# Fitting a nanobody to a Lactobacillales phosphoesterase

A protein surface that mixes oily and charged groups sets a binder two competing tasks. Covering nonpolar side chains is favorable, but any polar group buried along with them loses water and needs a new partner. The site considered here, on a phosphoesterase from Lactobacillales, poses this problem across helices and loops where leucines and aromatic rings lie beside acidic and basic residues.

Target sequence: MFVVMSDSHYDRDVVQSIKSKYLNEATAIFHCGDSELPSSDEIWQGITVVAGNCDYDSGYHDFLTQEVEGKKVLITHGHLFYVGLGLDRYSYFAEEKNADIALFGHIHQPVAQKINNILYVNPGSVAQPRGKYDIKMYAIIEIEGEEFKVSYRNLQHEPIPELQFRL

Starting nanobody sequence: QLQLVESGGGLVQPGGSLRLSCEASGFTDGLDYMGWYRQAPGKQRELVAYIVGEIFNLYADSVKGRFTISRDNAKNTVYLQMNSLRPEDTAIYYCAKLELTSSGDDLTYWGKGTPVTVSS

A model of the two together, with the target as the first chain:
């Protein structure tokens, strides 16, 4: 299973809590940016992390790809593609990279949808949620045959019942 | 004061070429995050080409290898070089600039559009 978090905005403790919970269970842990922590922080050991629009540290990458459980995972914060205005720009990039899963942040809102056989996931924000769900959250992605199961959890690591998807 | 002005559209035969220009004025971050969209009659506006800062450019699959987006910072102008034009490229072409507001919201500024017709 993949654990995905984003937009933690200085809250190192929440990143540590999620890392500690899942380090021995997850096949990958992702952070989609706007951590506002140094790129050299030891917390990133075992986490794939990218720069957000609030991360000025040049040690971060703007995007990364990683193969996990036979899937090509693309991760970026999304600000370079202006994902708040829609996914058309990011989707062209994800298609060019031949991604199976495209992770992003920036808008602080959960998104789970499949576009042209690519799964797009935004985990929301662990610090500063926006929109309909005023809940600090992160996402879990599980591969079940040809389907993806995407579920969301609060900071007590409890499922959010309204945010469960099979795609 | 904020302004995007497209030019260079017209009537062209299949296999022909056109170069569209978009002059940008009043924007403080220059020509970053600019692109070309098009809208054919009865269809939704679609992205054609997009500049991702100083990093790379993106293209719709339907135009890859035929269209090239470029910029001239000295002239505050973004170009779309369109080669090997096809009838399905017929549309109104819009220049767009994407911005992040002080409130953190994403915003699009649009030009008025320049029509392109590819027809024998």
């Amino acid at each position: 299973m993949f654990v995905v978090m984003s937009d933690s905005h200085y809250d190192r403790d929440v990143v540590q809590s999620i890392k500690s919970k899942y380090l021995n269970e997850a096949t990958a842990i992702f952070h989609c940016g706007d951590s506002e922590l140094p790129s050299s922080d030891e917390i990133w050991q075992g986490i794939t992390v990218v720069a957000g629009n609030c991360d000025y540290d040049s040690g971060y990458h703007d995007f990364l790809t990683q193969e996990v459980e036979g899937k090509k995972v693309l991760i970026t914060h999304g600000h370079l593609f202006y994902v708040g205005l829609g996914l058309d720009r990011y989707s062209y990039f994800a298609e060019e990279k031949n991604a199976d899963i495209a992770l992003f942040g920036h808008i602080h809102q959960p998104v789970a949808q499949k576009i042209n056989n690519i799964l797009y996931v935004n985990p929301g924000s662990v610090a500063q949620p926006r929109g309909k769900y005023d809940i600090k959250m992160y996402a879990i992605i599980e591969i079940e045959g040809e389907e993806f199961k995407v579920s969301y959890r609060n900071l007590q690591h409890e499922p959010i019942p309204e945010l469960q998807f099979r795609l | 004061q904020l302004q995007l002005v497209e030019s260079g559209g017209g009537l062209v035969q299949p296999g022909g070429s056109l170069r569209l220009s978009c002059e940008a004025s009043g924007f403080t971050d220059g020509l970053d995050y600019m692109g070309w969209y098009r809208q054919a009659p009865g269809k939704q506006r679609e992205l054609v080409a997009y500049i991702v800062g100083e990093i790379f450019n993106l293209y719709a699959d339907s135009v890859k290898g035929r269209f090239t987006i470029s910029r001239d910072n000295a002239k505050n102008t973004v170009y779309l070089q369109m080669n090997s034009l096809r009838p399905e490229d017929t549309a109104i072409y819009y220049c767009a600039k994407l911005e992040l507001t002080s409130s953190g919201d994403d915003l699009t500024y649009w030009g008025k559009g320049t029509p392109v017709t590819v027809s024998s």

All structures and changes in binding described here were computed from models, not measured. Residues are numbered sequentially along each chain, without an antibody numbering scheme.

In the starting model, the nanobody's three binding loops divided the site: CDR1 met target Leu80 and Tyr82, CDR2 covered target Leu80, Phe81, Arg89 and Phe93, and CDR3 reached target Tyr82, Gly84, Leu85, Arg89 and His106. The framework also engaged target Arg89 and Tyr92. Each candidate carried one substitution and was compared with the reference, the best design up to that point.

## Tyr33Phe

Tyr33Phe, in CDR1, was predicted to be severely damaging and was set aside. The tyrosine had rested against target Leu80 and Tyr82, but the candidate could not be placed reliably on the target. Phenylalanine lacks only the hydroxyl, so polarity may matter here, although the original contacts do not explain so large an effect.

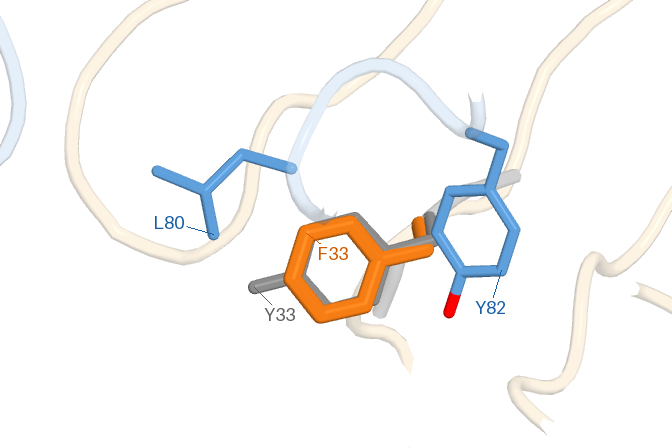
Tyr33Phe is shown with the old side chain in gray, the new one in orange, and target Leu80 and Tyr82 in blue. Throughout, dashed lines are the polar contacts of just the one model drawn; the text goes by what most predictions agree on, which may be fewer bonds.

## Leu100Asn

The modelled interaction got weaker with Leu100Asn in CDR3, so leucine stayed. It had only grazed target Asn53, Tyr82 and His106. Asparagine settled against target Tyr82, while the backbone hydrogen bond from binder Leu47 to target Tyr92 disappeared. An amide is costly to remove from water, and this one apparently earned too little in return.

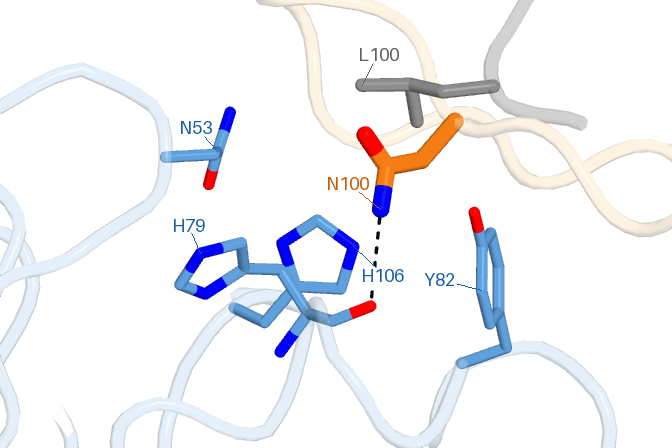
Leu100Asn is shown with target Asn53, His79, Tyr82 and His106.

## Thr108Gln

Thr108Gln, also in CDR3, was predicted to strengthen binding, and this candidate became the reference. Threonine had scarcely reached target Leu85, whereas glutamine lay against it. Binder Leu47 also gained contact with target Asp88, and binder Leu100 with target Asn53. The longer side chain probably bridged a gap that the short, branched threonine left open.

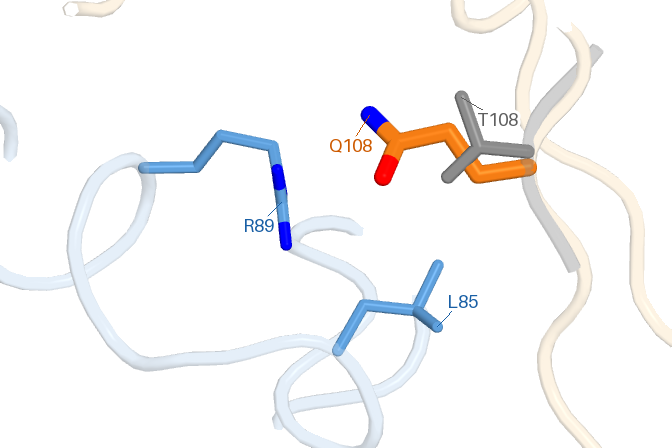
Thr108Gln is shown beside target Leu85 and Arg89.

## Leu98Phe

Leu98Phe gave a better predicted binder and was carried forward with Gln108. This CDR3 leucine had touched target Tyr82 and Arg89. Phenylalanine kept both, added target Leu85 and formed a backbone hydrogen bond to target Tyr82. Elsewhere, binder Tyr37 gained a hydrogen bond to target Asp88, while binder Asp106 lost its bond to the backbone of target Gly84. A broad, flat ring plausibly suited the space among aromatic, aliphatic and guanidinium groups.

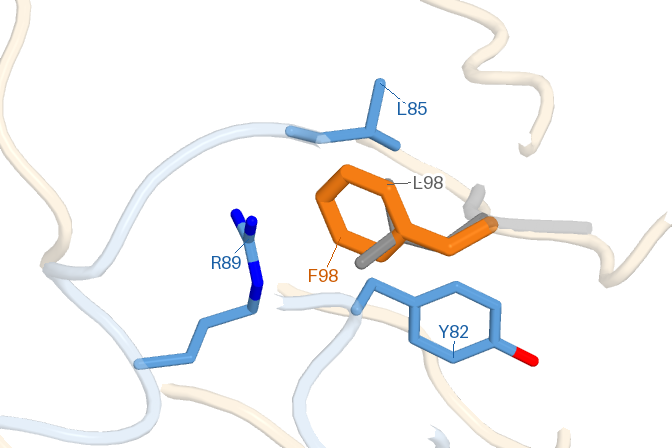
Leu98Phe is shown among target Tyr82, Leu85 and Arg89.

## Asp106Leu

With Asp106Leu in CDR3, the modelled interaction became far weaker, and the reference stood. The binder's aspartate had contacted target Tyr82 and Leu85 and hydrogen-bonded to target His106. No dependable arrangement of the complex emerged with leucine. It branches much as aspartate does, which suggests that the missing polar chemistry mattered more than shape.

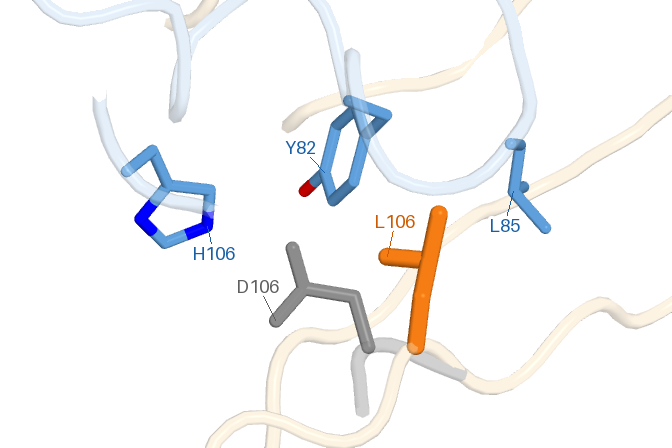
Asp106Leu is shown with target Tyr82, Leu85 and His106.

## Asp106Trp

Asp106Trp produced a much poorer predicted binder and was not kept. Its placement was too uncertain for new contacts to be described. The large indole may have crowded the space beside target Tyr82 and Leu85, and it offered no carboxylate to target His106.

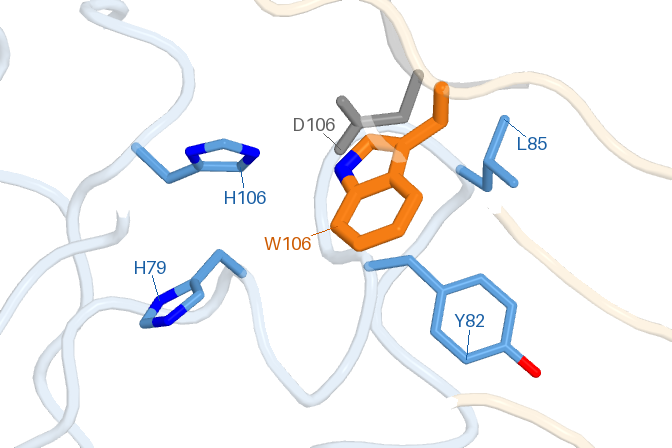
Asp106Trp is shown with target His79, Tyr82, Leu85 and His106.

## Leu100Trp

Leu100Trp was predicted to be tolerated, without an advantage that would displace the reference. Leucine by now contacted target His79 and Tyr82. Tryptophan retained these and added target Asn53, while binder Asp106 recovered its hydrogen bond to target Gly84. Taken with the asparagine result, this suggests that the position preferred a largely nonpolar side chain but gained little from extra bulk.

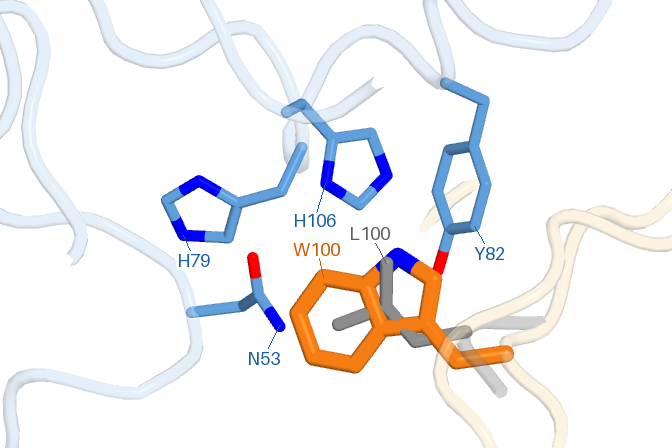
Leu100Trp is shown near target Asn53, His79, Tyr82 and His106.

## Tyr33Asp

Predicted binding was essentially unchanged by Tyr33Asp, and tyrosine was retained. Aspartate gave up target Leu80 but stayed against target Tyr82 and hydrogen-bonded to it. Binder Asp106 regained its bond to target Gly84, while other contacts lapsed, including the backbone bond from binder Phe98 to target Tyr82. Since aspartate served where phenylalanine had not, a polar oxygen may be more useful here than a ring.

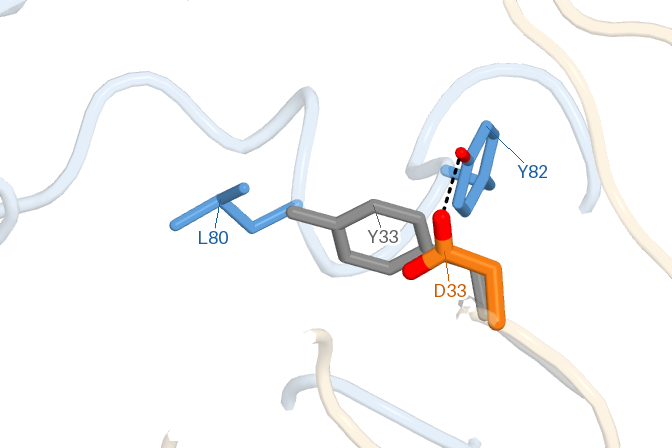
Tyr33Asp is shown beside target Leu80 and Tyr82.

## Tyr50Val

Tyr50Val, in CDR2, was predicted to weaken binding greatly and was dropped. Tyrosine had hydrogen-bonded to the backbone of target Leu80 and leaned on target Phe81 and Arg89. Valine made no lasting contact, and binder Leu47 and Phe98 lost their backbone hydrogen bonds to the target. It probably lacked both the reach and the polar tip needed here.

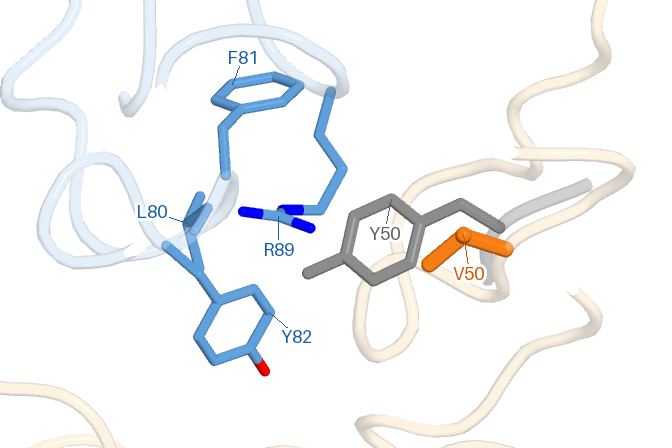
Tyr50Val is shown with target Leu80, Phe81, Tyr82 and Arg89.

## Phe56Leu

The modelled interaction got stronger with Phe56Leu in CDR2, which joined Phe98 and Gln108 in the reference. Phenylalanine had touched target Phe81 and Phe93, and leucine kept only the latter. Binder Leu58 exchanged target Phe81 for Glu96, and binder Asp106 regained its bond to target Gly84, though binder Phe98 lost its backbone bond and binder Leu100 left target His79. The smaller side chain may have let the surfaces settle together more comfortably, but the contacts give no clear cause.

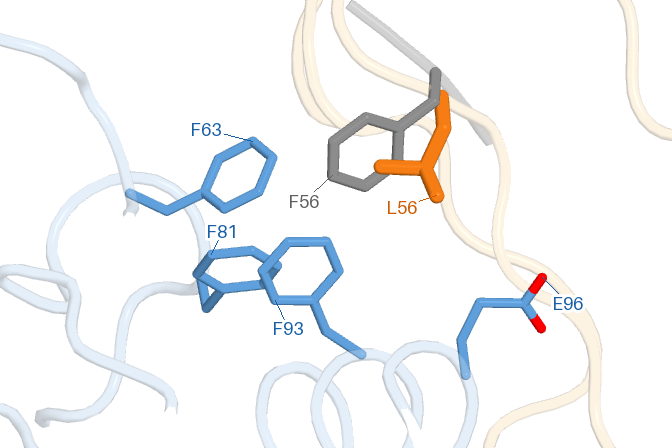
Phe56Leu is shown among target Phe63, Phe81, Phe93 and Glu96.

## Glu99Leu

Glu99Leu, in CDR3, made no appreciable difference to predicted binding, so glutamate remained. Both residues merely brushed target Tyr82. Removing the charge presumably mattered little because the position contributed little to the interface.

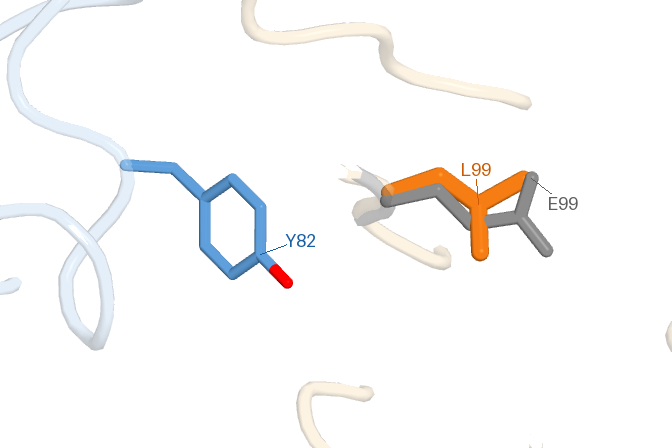
Glu99Leu is shown with target Tyr82.

## Val52Trp

Val52Trp yielded a poorer predicted binder and was not adopted. The CDR2 valine had contacted target Phe81. Tryptophan spread across target Phe63, Leu80, Phe81 and Phe93 and hydrogen-bonded to the backbone of target Leu80. These added contacts do not explain the outcome, although fitting so large a ring may have introduced strain.

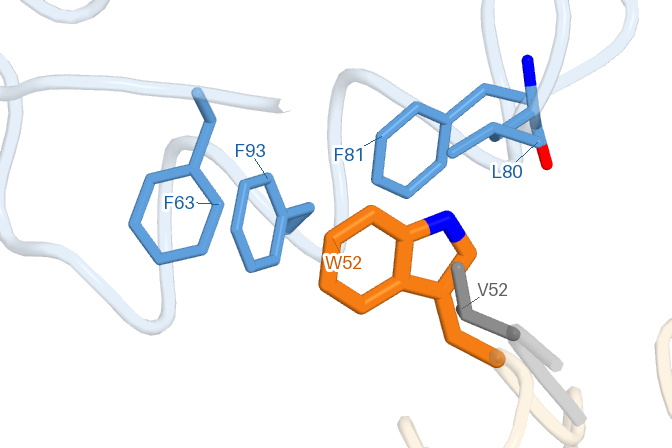
Val52Trp is shown among target Phe63, Leu80, Phe81 and Phe93.

## Asp106Met

Asp106Met was predicted to be damaging, leaving the reference unchanged. Aspartate now hydrogen-bonded to both target His106 and the backbone of target Gly84. Methionine touched those residues, along with target Tyr82 and Leu85, but made neither bond. Its flexible chain seemingly fitted the space without compensating for the lost polar interactions.

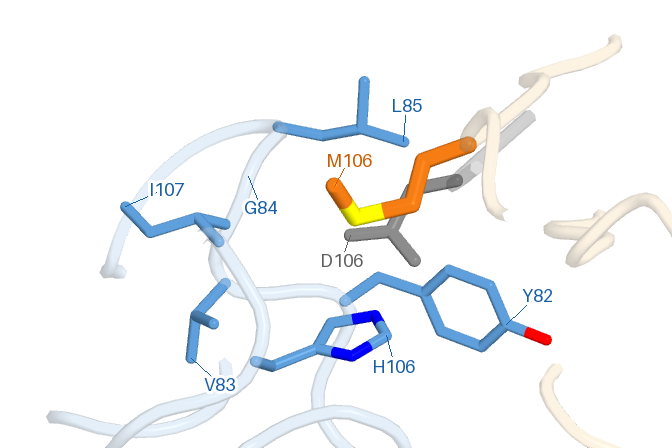
Asp106Met is shown with target Tyr82, Gly84, Leu85 and His106.

## Asp106Phe

Predicted binding fell sharply with Asp106Phe, and the candidate was discarded. The ring met target Tyr82, Gly84, Leu85, His106 and Ile107, but aspartate's hydrogen bonds were gone. Binder Leu58, Leu100 and Gln108 also parted from target Glu96, Asn53 and Leu85, respectively. A rigid ring may have been accommodated at the expense of the wider interface.

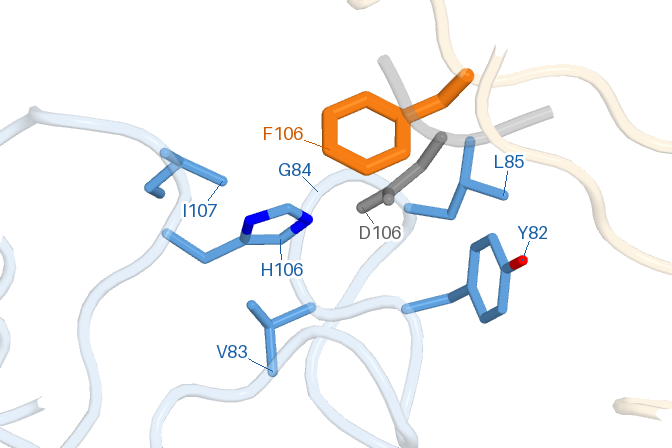
Asp106Phe is shown with target Tyr82, Gly84, Leu85, His106 and Ile107.

## Glu99Val

Glu99Val was predicted to be neutral and was not carried forward. Valine, like glutamate, made only glancing contact with target Tyr82, although binder Phe98 recovered its backbone bond to that residue. The result agreed with leucine's in suggesting a permissive position.

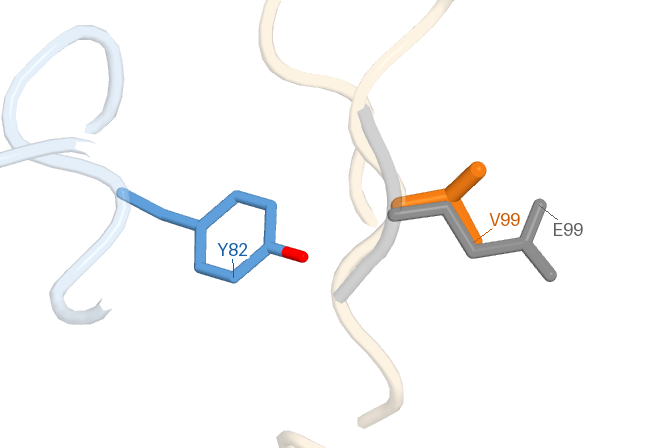
Glu99Val is shown beside target Tyr82.

## Leu58Trp

Leu58Trp, in CDR2, made the modelled interaction much weaker, so leucine was kept. It had fitted against target Tyr92, Phe93 and Glu96, and tryptophan lost Phe93. In the binder's framework, Tyr37 and Leu47 lost their contacts with target Asp88, and Leu47 its backbone bond to target Tyr92. The indole probably wedged the framework away from this helix.

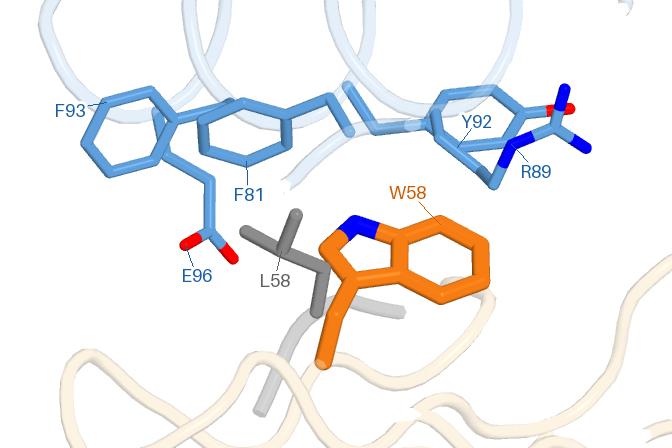
Leu58Trp is shown with target Phe81, Arg89, Tyr92, Phe93 and Glu96.

## Asp106Tyr

A far poorer predicted binder resulted from Asp106Tyr, and the reference held. Tyrosine preserved a hydrogen bond to target His106 and touched target Tyr82, Gly84 and Leu85, but lost the bond to the Gly84 backbone. Binder Tyr50, Leu58 and Leu100 also lost contacts. Bonding to the histidine was apparently not enough to offset aromatic bulk and the missing charge.

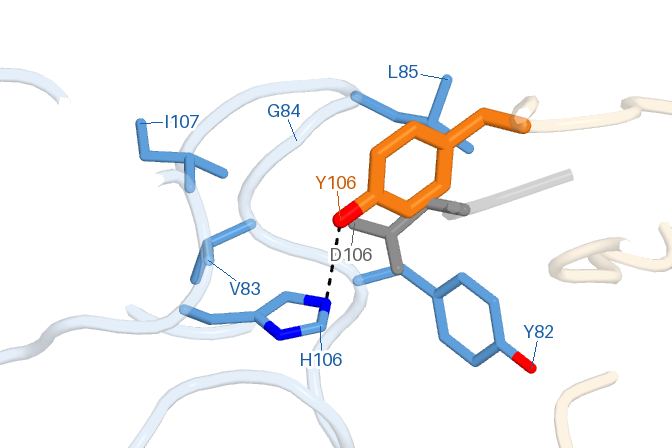
Asp106Tyr is shown near target Tyr82, Gly84, Leu85 and His106.

## Asp106Asn

Asp106Asn was predicted to weaken binding, and aspartate stayed. Asparagine remained against target Tyr82 and Leu85 but hydrogen-bonded to neither target Gly84 nor His106. Because the side chains are nearly equal in size, the comparison points to the carboxylate itself, with its charge and paired acceptor oxygens.

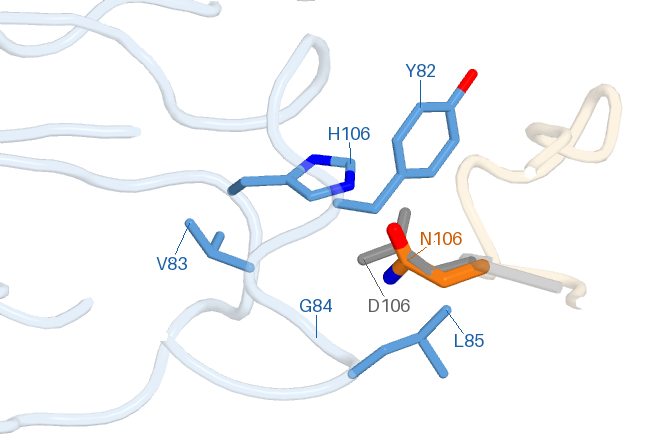
Asp106Asn is shown beside target Tyr82, Gly84, Leu85 and His106.

## Phe56Leu/Leu98Phe/Thr108Gln

The highest-ranked design in the series combined Phe56Leu/Leu98Phe/Thr108Gln. It was a far better predicted binder than the start, and its interface was modelled with confidence.

Final nanobody sequence: QLQLVESGGGLVQPGGSLRLSCEASGFTDGLDYMGWYRQAPGKQRELVAYIVGEILNLYADSVKGRFTISRDNAKNTVYLQMNSLRPEDTAIYYCAKFELTSSGDDLQYWGKGTPVTVSS

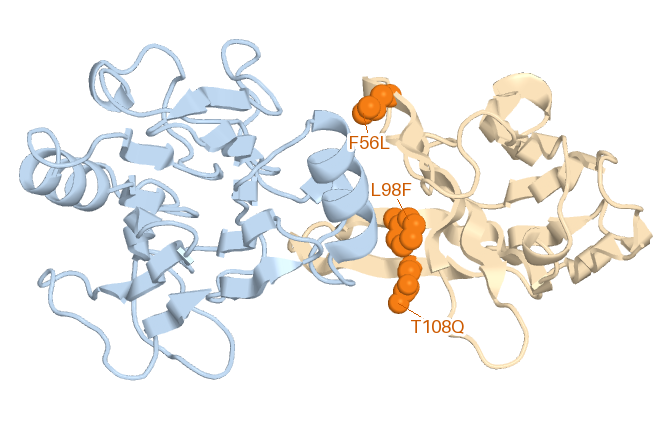
The final complex is shown with the target in pale blue, the binder in pale orange and the side chains of Phe56Leu/Leu98Phe/Thr108Gln as orange spheres.

## What the predictions favor

The predictions favor a binder with well-placed polar groups surrounded by closely fitted side chains. Binder position 106 called for aspartate facing target Gly84 and His106, since every replacement tried lowered predicted binding. Binder Tyr50 supplied both a ring and a hydrogen bond to the target backbone, while position 33 accepted tyrosine or aspartate but not phenylalanine. In the framework, Tyr37 hydrogen-bonded to target Asp88 and Arg89, Leu47 lay along the same helix, and Lys64 formed a salt bridge with target Glu96, though none of these was varied.

Preferred size depended on location. Near target Leu85, the models favored an aromatic ring at binder position 98 and the longer glutamine at 108. Against target Phe81 and Phe93, they favored modest aliphatic residues, namely binder Val52, Leu56 and Leu58. Binder position 100 took leucine or tryptophan more readily than asparagine, and 99 was indifferent to the changes tried. The predictions argue against tryptophan at 52 or 58, against shortening Tyr50, and against trading the carboxylate at 106 for more nonpolar contact.